Interviewer: The target is the iron-only hydrogenase system regulator from Eubacteriales, possibly just one domain of it, and the binder is an antibody Fv, numbered sequentially along each chain.

Target sequence: MSAEVENRIAVISIIIEELKNAGRINELLSENAEHIIGRMGIPHRHRDLSIICIVLDAPMDVVSSLSGKIGMIDGVTSKTVTGKKSYKNQKPF

Starting design, heavy chain then light chain: VH: EVKLEESGGGLVQPGGSMKLSCVASGFKGYVYDINWVRQSPEKGLEWVAEINVQVYSDVTYYAESVKGRFTISSDKSKRSVYLQMNNLRAEDTGIYFCSLDLFFVEYWGQGTLVTVSS VL: QAVVTQESALTTSPGETVTLTCRSSTGAVTESSYPNWVQEKPDHLFTGLIGGTSYLIPGVPARFSGSLIGDKAALTITGAQTDDEAIYFCALIDESVRVFGGGTKLTVL

Predicted starting complex, target first:
């Protein structure tokens, strides 16, 4: 029986203080590209760090897995905010 | 295989207009960055404009030398990016490439020649 | 705006290790300069090699590597091959503008 998995909207805010680890973040984001509906990156050169915000439309196990993997990266601080409503998995366009 | 195809270049008089197209294919996802970069003998490689394609609102950036004259836009359903070039000048002559950035992996097209005759 | 400076030409031999450098006029190149490296072969064939300081783009041969050496970004080819003969550009981000170097012509003899 195939049931459609319900999605959540989530925002992951990421501060990268050791930029040598940006490649690992990019790999994780690339592996989840179908769930990313928005991204903003801000380099903060004065303090030699980067800020990334990504917006997800994904099942909760995807949100949780990605959040956890990002949180394990040295020199990276992240926080995830998840919306309360669930949605059917639909392509944005 | 990720591919980029530029088109729309040609000969144009100073003060004229031209629209370039960049069609991207062979990748998944809805968020990607497209840059226009031009190459000329006088200036080498020169960044022109960038669009950060999002599901809803795109973000655009322009080199100072083209602000007010060039407009970058997207058609998300076609995975296409456009560069509308107005009030063209001789110094805008060059080979225009689109490049796609997918999470720091960079792909380049073959280029399209723009000649602004004096 | 920064001027990005590269060696205009370098010559190496097959099997040798060669390092190309990328310097900024405005200060040391750091991780937040987002240095990246692109190869140009004849007929304007551009291929991305290194994203950021050291991220080897998938599909690029492992003999290519990126790093910071002193105040510069560096591209190292360990065990150069004849088909590595090309022009190599670096690019840096300076005040939210991407600035390309003039390119290094690498000859492999």
């Amino acid at each position: 029986m195939s049931a459609e998995v319900e999605n959540r909207i989530a925002v992951i805010s990421i501060i990268i203080e050791e930029l040598k680890n940006a490649g690992r973040i990019n790999e994780l984001l690339s592996e989840n590209a179908e769930h990313i509906i928005g991204r903003m990156g801000i380099p903060h050169r004065h303090r030699d760090l980067s800020i990334i915000c990504i917006v997800l439309d994904a099942p909760m196990d995807v949100v949780s897995s990605l959040s956890g993997k990002i949180g394990m990266i040295d020199g990276v601080t992240s926080k995830t905010v998840t919306g309360k409503k669930s949605y059917k998995n639909q392509k944005p366009f | 295989e990720v591919k980029l195809e530029e088109s729309g270049g040609g000969l144009v008089q100073p003060g004229g207009s031209m629209k370039l197209s960049c069609v991207a294919s062979g990748f998944k996802g809805y968020v990607y960055d497209i840059n226009w970069v031009r190459q000329s003998p006088e200036k080498g490689l020169e960044w022109v404009a960038e669009i950060n394609v999002q599901v809803y609102s795109d973000v655009t950036y322009y080199a100072e030398s083209v602000k007010g004259r060039f407009t970058i836009s997207s058609d998300k359903s076609k995975r296409s990016v456009y560069l509308q070039m107005n009030n063209l000048r001789a110094e805008d002559t060059g080979i225009y490439f689109c490049s796609l950035d997918l999470f720091f992996v960079e792909y380049w097209g073959q280029g399209t020649l723009v000649t602004v005759s004096s | 705006q920064a001027v990005v400076t590269q060696e205009s030409a370098l010559t190496t031999s097959p099997g040798e290790t060669v390092t190309l450098t990328c310097r900024s006029s405005t200060g040391a190149v750091t991780e937040s300069s987002y240095p990246n490296w692109v190869q140009e072969k004849p007929d304007h064939l551009f291929t991305g090699l290194i994203g950021g300081t050291s991220y080897l783009i998938p599909g690029v041969p492992a003999r290519f590597s990126g790093s910071l050496i002193g105040d510069k970004a560096a591209l190292t080819i360990t065990g150069a091959q004849t088909d590595d003969e090309a022009i190599y550009f670096c690019a840096l981000i300076d005040e939210s503008v991407r600035v390309f170097g003039g390119g290094t012509k690498l000859t492999v003899l």

Everything we say about structure and binding is computed by a structure prediction model, not measured, and real binding may differ.

Interviewer: The first step is light S33D, in CDR-L1. With this replacement, is binding to the target tightened or loosened?

Designer: In the starting design, light S33 makes only slight contact with target R45. Loosened, by the model's estimate, so the starting design stays the current lead. With D33 in place, the model can't settle on how the two proteins dock. An acidic residue near an arginine might sound attractive, so the contacts don't explain this result.

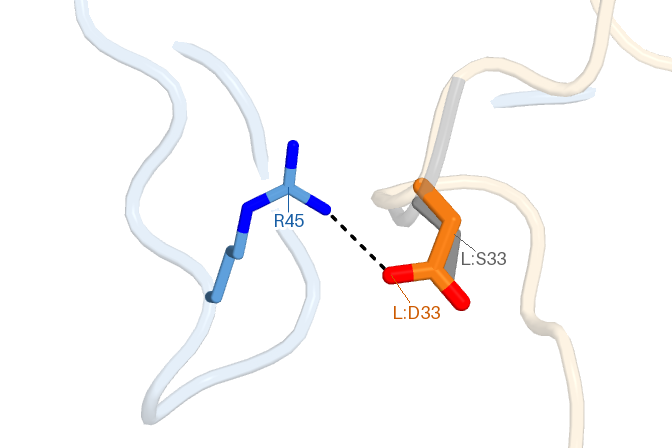
Light S33D, with the old side chain in gray, the new one in orange and target R45 in blue. These views use one predicted model apiece and draw its polar contacts as dashes; only those that persist from model to model count as bonds in the text.

Interviewer: Next is light E95Y, in CDR-L3. How is the thermodynamic favourability of binding affected?

Designer: Light E95 has no lasting contact with the target to begin with. Favourability is predicted to go down, and by a large margin, so the lead is unchanged. Again no trustworthy docked arrangement emerges. Perhaps the bulkier aromatic ring disturbs the loop, but no contact shows that.

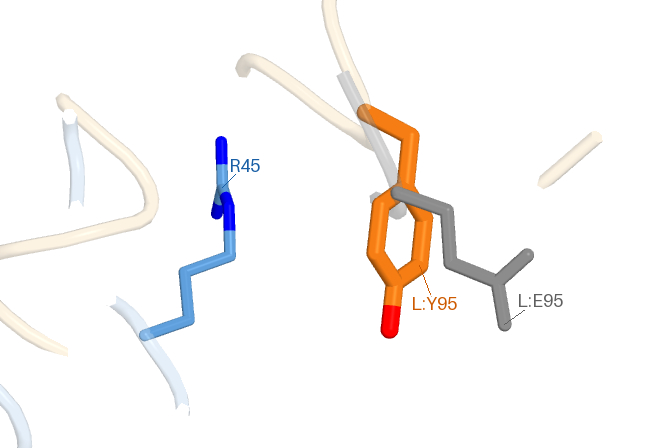
Light E95Y, old side chain gray and new one orange, near target R45 in blue.

Interviewer: The next step makes two replacements together: heavy V105R in CDR-H3 and light S32L in CDR-L1. Up, down, or flat: binding after both?

Designer: Heavy V105 has no steady contact with the target. Light S32 sits against target D48 and hydrogen-bonds to it, and its backbone also bonds to target R45 and D48. Predicted binding goes up, and this pair becomes the current lead.

Heavy R105 now forms a salt bridge with target E27 and a hydrogen bond to target S30. Light L32 spreads over target L19, P43, R45 and D48, while its backbone keeps the bond to R45. Elsewhere, heavy F104 gains target A22 and G23, though a few contacts are lost, including light Y34's hydrogen bond to target S50. The likely reason is added charge pairing plus added greasy contact, but the two came together, so neither can claim the credit.

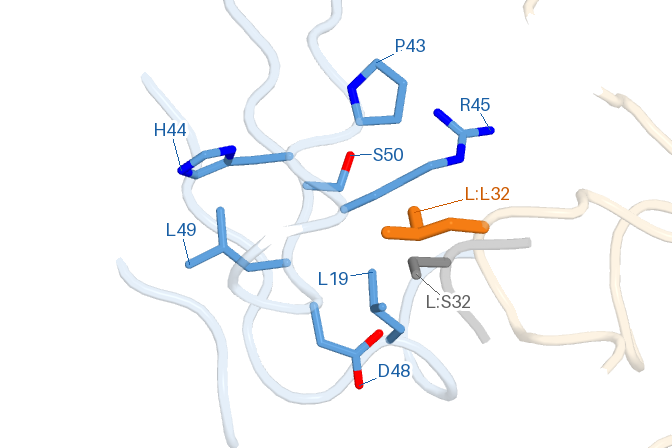
Light S32L, old side chain gray and new one orange, with target L19, P43, H44, R45, D48, L49 and S50 in blue.

Interviewer: From that lead, the next step pairs heavy F104G in CDR-H3 with light S96N in CDR-L3. Is this variant worse at binding than the current lead?

Designer: Heavy F104 lies against target A22, G23 and N26. Light S96 touches nothing steadily. Yes, it is predicted to be worse, and the lead stands. G104 has no side chain to offer and loses all three contacts, and heavy F103 lets go of target N26 too. N96 is as idle as the serine was. The lost aromatic surface is the likelier culprit, though the pair was never separated.

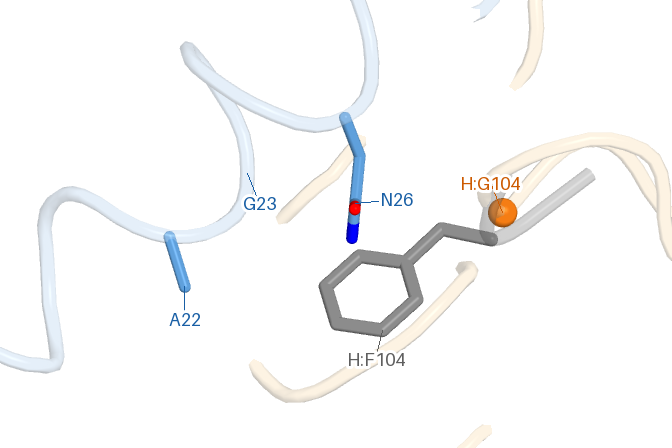
Heavy F104G, old side chain gray, with target A22, G23 and N26 in blue.

Interviewer: Another pair: heavy Q54D in CDR-H2 and light L32E in CDR-L1. Should I expect these to leave binding to the target intact, or change it?

Designer: The side chain of heavy Q54 hydrogen-bonds to the backbone of target R39, and light L32 covers target L19, P43, R45 and D48. Expect a change, and much for the worse; neither replacement is kept.

The whole modelled pose shifts. D54 rests on target G38 without the old hydrogen bond, and E32 keeps only target L19. Heavy E50 picks up a salt bridge with target R45, but heavy R105 loses the one with target E27, and heavy F104 leaves A22 and G23. A charged side chain is probably a poor stand-in for leucine against L19 and P43, but the blame can't be divided between the two.

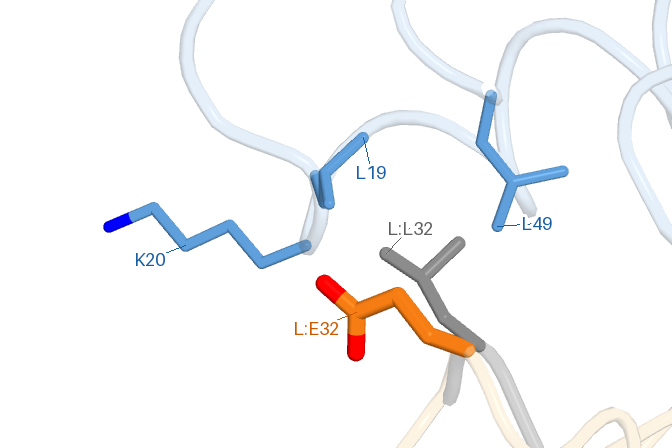
Light L32E, with the old binder laid onto the new pose, old side chain gray and new one orange, and target L19, K20 and L49 in blue.

Interviewer: Now heavy F103N in CDR-H3 together with light Y55T in CDR-L2. Does this impair binding to the target?

Designer: Heavy F103 nestles among target N26, L29, S30 and I36. Light Y55 lies on target G23 and E27 and hydrogen-bonds to E27. Yes, binding is predicted to be severely impaired, so both are dropped. The model finds no dependable docking at all. Both replacements swap an aromatic ring for something small and polar, which probably costs contact surface, but this step can't say which one matters more.

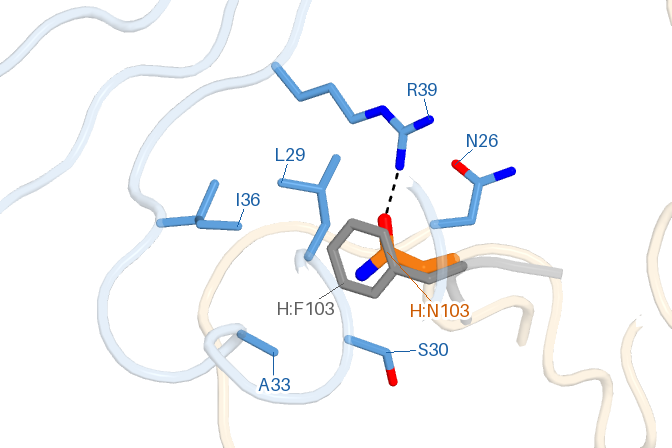
Heavy F103N, old side chain gray and new one orange, with target N26, L29, S30, A33, I36 and R39 in blue.

Interviewer: Staying at that heavy position, the next step is F103M alone. Is binding tightened or loosened?

Designer: The phenylalanine it replaces has the same four neighbours: target N26, L29, S30 and I36. Loosened, according to the prediction, and the lead keeps its F103. M103 still touches S30 and I36, adds A33 and R39, and its backbone bonds to S30. But it leaves N26 and L29, and heavy F104 loses A22 and G23. Methionine is greasy but not aromatic, so a flat ring may simply suit this spot better.

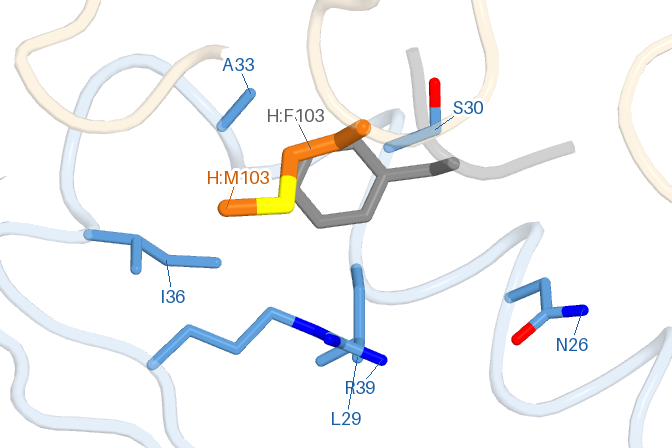
Heavy F103M, old side chain gray and new one orange, with target N26, L29, S30, A33, I36 and R39 in blue.

Interviewer: One position earlier, heavy L102F, also in CDR-H3. How is the thermodynamic favourability of binding affected?

Designer: Heavy L102 has no steady contact with the target. Favourability is predicted to go up, and F102 joins the current lead. The new ring reaches target A33. There is a price: heavy R105 loses its salt bridge with target E27, and light Y55 its hydrogen bond to the same residue. The larger aromatic surface against A33 probably outweighs that.

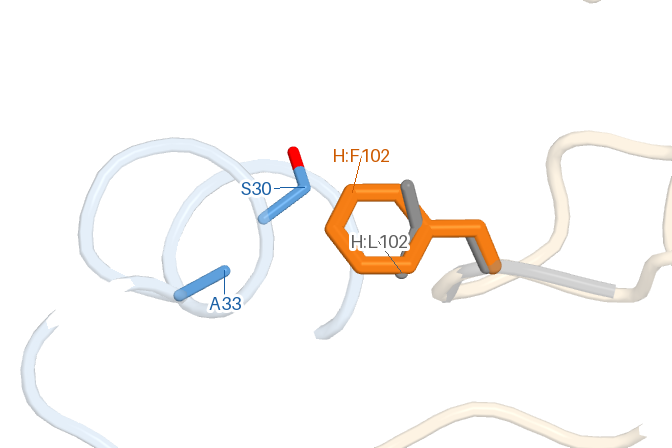
Heavy L102F, old side chain gray and new one orange, with target S30 and A33 in blue.

Interviewer: Next, heavy F104H in CDR-H3. Up, down, or flat?

Designer: Heavy F104 still covers target A22, G23 and N26. Down, in the model's ranking, so F104 stays. H104 holds on to N26 but gives up A22 and G23. Histidine is aromatic too, but smaller and more polar, which probably fits less well beside an alanine and a glycine.

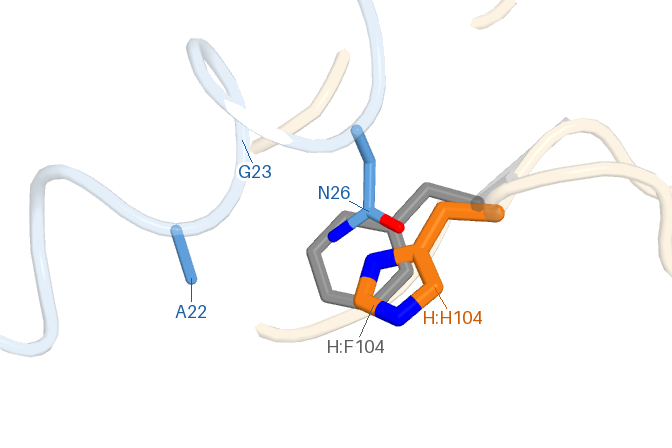
Heavy F104H, old side chain gray and new one orange, with target A22, G23 and N26 in blue.

Interviewer: Then heavy Y56L, in CDR-H2. Is this variant worse at binding than the current lead?

Designer: Heavy Y56 only grazes target F93. Yes, it is predicted to be worse, and the tyrosine is retained. L56 brushes target I37 instead. Light Y55 regains its hydrogen bond to target E27, while light Y34 loses target P43. Those changes are small and mixed, so they don't really account for the drop.

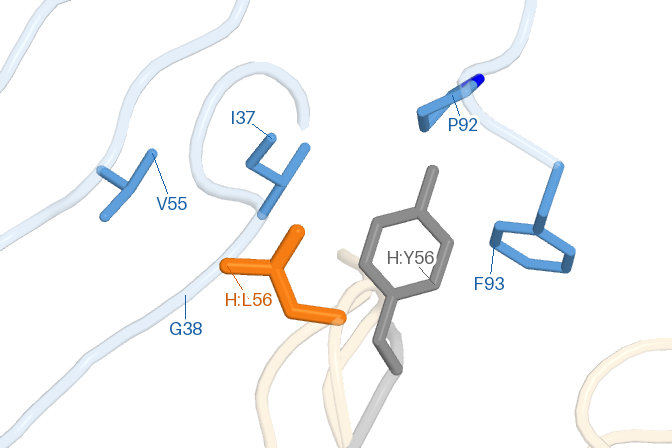
Heavy Y56L, old side chain gray and new one orange, with target I37, G38, V55, P92 and F93 in blue.

Interviewer: Another double: heavy F103H in CDR-H3 and light Y55L in CDR-L2. Does binding stay intact, or change?

Designer: In the current lead, heavy F103 touches target N26, L29, S30, I36 and R39, and light Y55 touches target G23 and E27. It changes, with a large predicted loss, so neither is adopted.

H103 forms hydrogen bonds to S30, through its backbone, and to R39, yet it no longer touches N26 or L29. L55 trades G23 for N26 and keeps E27. Heavy V55 also loses its backbone bond to target I37. New polar contacts apparently don't make up for the lost greasy ones, though the two replacements can't be told apart here.

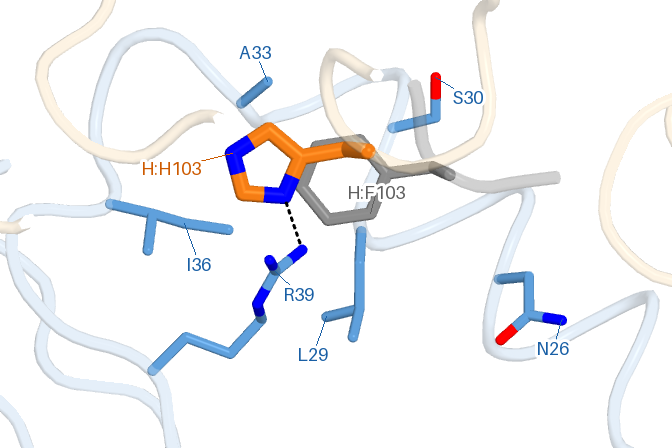
Heavy F103H, old side chain gray and new one orange, with target N26, L29, S30, A33, I36 and R39 in blue.

Interviewer: Now light E31Y, in CDR-L1. Does it impair binding to the target?

Designer: Light E31 rests on target L19. No, it is predicted to improve binding, and Y31 enters the current lead. The tyrosine keeps L19 and adds target K20. Heavy D33 loses its salt bridge with target R39 along the way, and heavy F103 its contact with the same residue. A larger aromatic side chain probably covers L19 and its neighbour better than a charged glutamate.

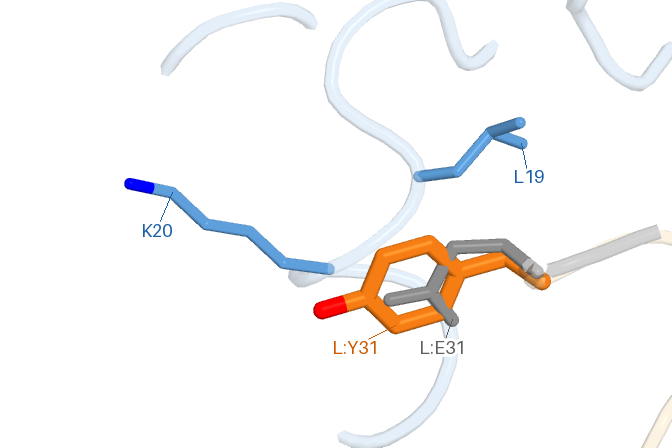
Light E31Y, old side chain gray and new one orange, with target L19 and K20 in blue.

Interviewer: The next step is heavy F103N again, this time without a partner. Tightened or loosened?

Designer: Heavy F103 is touching target N26, L29, S30 and I36. Loosened, and heavily, by the prediction; F103 remains. As in the earlier pair, the docking becomes unreliable. So asparagine here is enough for a large predicted loss without any change at light Y55. A small polar side chain probably can't replace the ring beside L29 and I36.

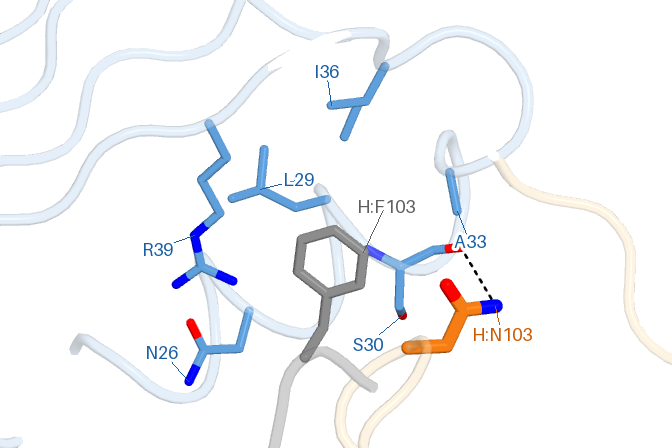
Heavy F103N on its own, old side chain gray and new one orange, with target N26, L29, S30, A33, I36 and R39 in blue.

Interviewer: Over to CDR-L3, with light V97L. How is favourability affected?

Designer: Light V97 has no steady contact with the target. Favourability is predicted to be about the same, so the lead is left as it is. L97 makes no steady contact either, and one greasy residue has replaced another, so little change is unsurprising.

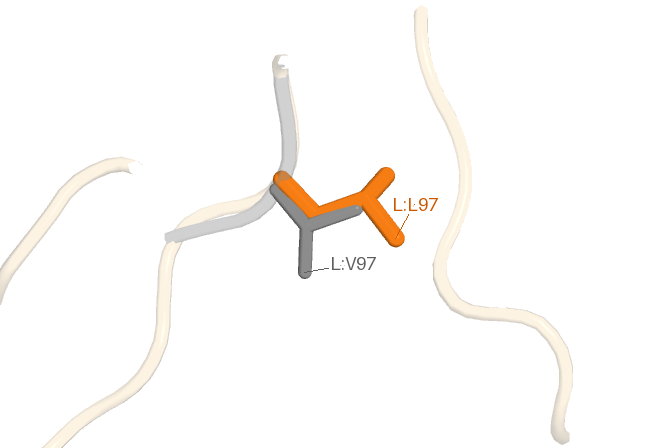
Light V97L, old side chain gray and new one orange, with no target residue close enough to be drawn.

Interviewer: And light I93L, in the same loop: up, down, or flat?

Designer: Light I93 has a marginal contact with target R45. Flat, as far as the model can tell, and I93 stays. L93 touches R45 just as lightly, and the two side chains are alike in size and greasiness.

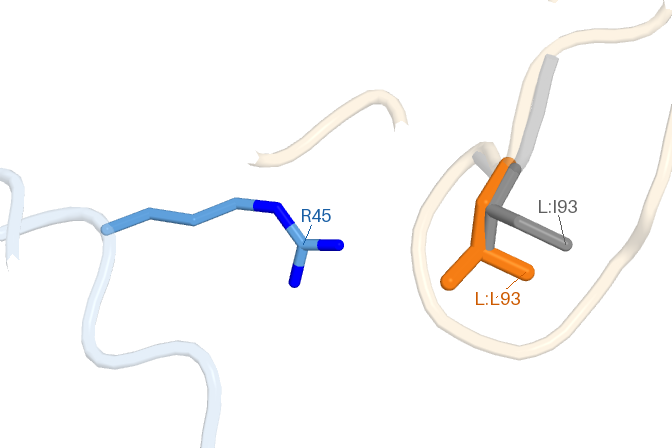
Light I93L, old side chain gray and new one orange, with target R45 in blue.

Interviewer: Where does that leave the design?

Designer: The best design carries four replacements: heavy L102F and V105R, and light E31Y and S32L. It is predicted to bind far better than the start, with a confidently modelled interface.

Final design, heavy chain then light chain: VH: EVKLEESGGGLVQPGGSMKLSCVASGFKGYVYDINWVRQSPEKGLEWVAEINVQVYSDVTYYAESVKGRFTISSDKSKRSVYLQMNNLRAEDTGIYFCSLDFFFREYWGQGTLVTVSS VL: QAVVTQESALTTSPGETVTLTCRSSTGAVTYLSYPNWVQEKPDHLFTGLIGGTSYLIPGVPARFSGSLIGDKAALTITGAQTDDEAIYFCALIDESVRVFGGGTKLTVL

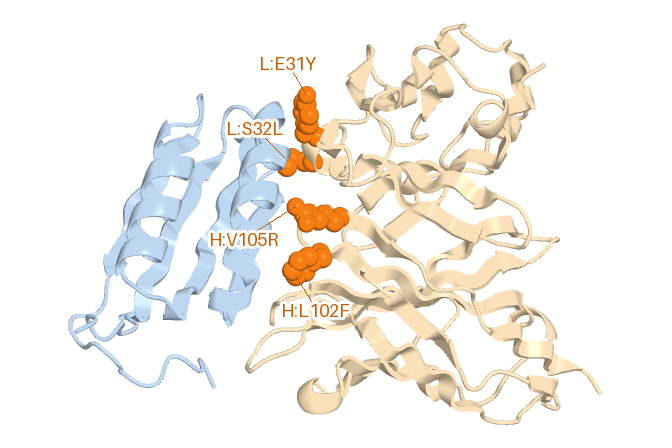
The whole final complex, target pale blue and binder pale orange, with the side chains that differ from the start as orange spheres.

Interviewer: So what does this target want from a binder?

Designer: Above all, the predictions favor aromatic rings in CDR-H3. Heavy 103 should be phenylalanine, set among target N26, L29, S30 and I36: methionine is predicted to be worse and asparagine far worse, as is histidine, though that was tested only alongside a change at light 55. Heavy 104 also favors phenylalanine, over target A22, G23 and N26; histidine falls short, and so does glycine, in a paired test. At heavy 102, phenylalanine beats leucine by reaching A33.

In CDR-L1, tyrosine is favored over glutamate at light 31, beside target L19 and K20. Leucine at light 32 suits the patch of L19, P43, R45 and D48, and arginine at heavy 105 can bond to S30, but those two arrived together, so their shares are unknown. Glutamate at light 32 looks like one to avoid, with the caution that it was tried only with heavy Q54D. That same pairing makes keeping Q54, and its hydrogen bond to the backbone of R39, a sensible but unproven choice.

Contact alone isn't a full guide. Heavy Y56 is better kept than changed to leucine, and light S33D and E95Y are best avoided, although none of the original residues there touches much. Light 93 and 97, by contrast, accept leucine with no predicted gain or loss.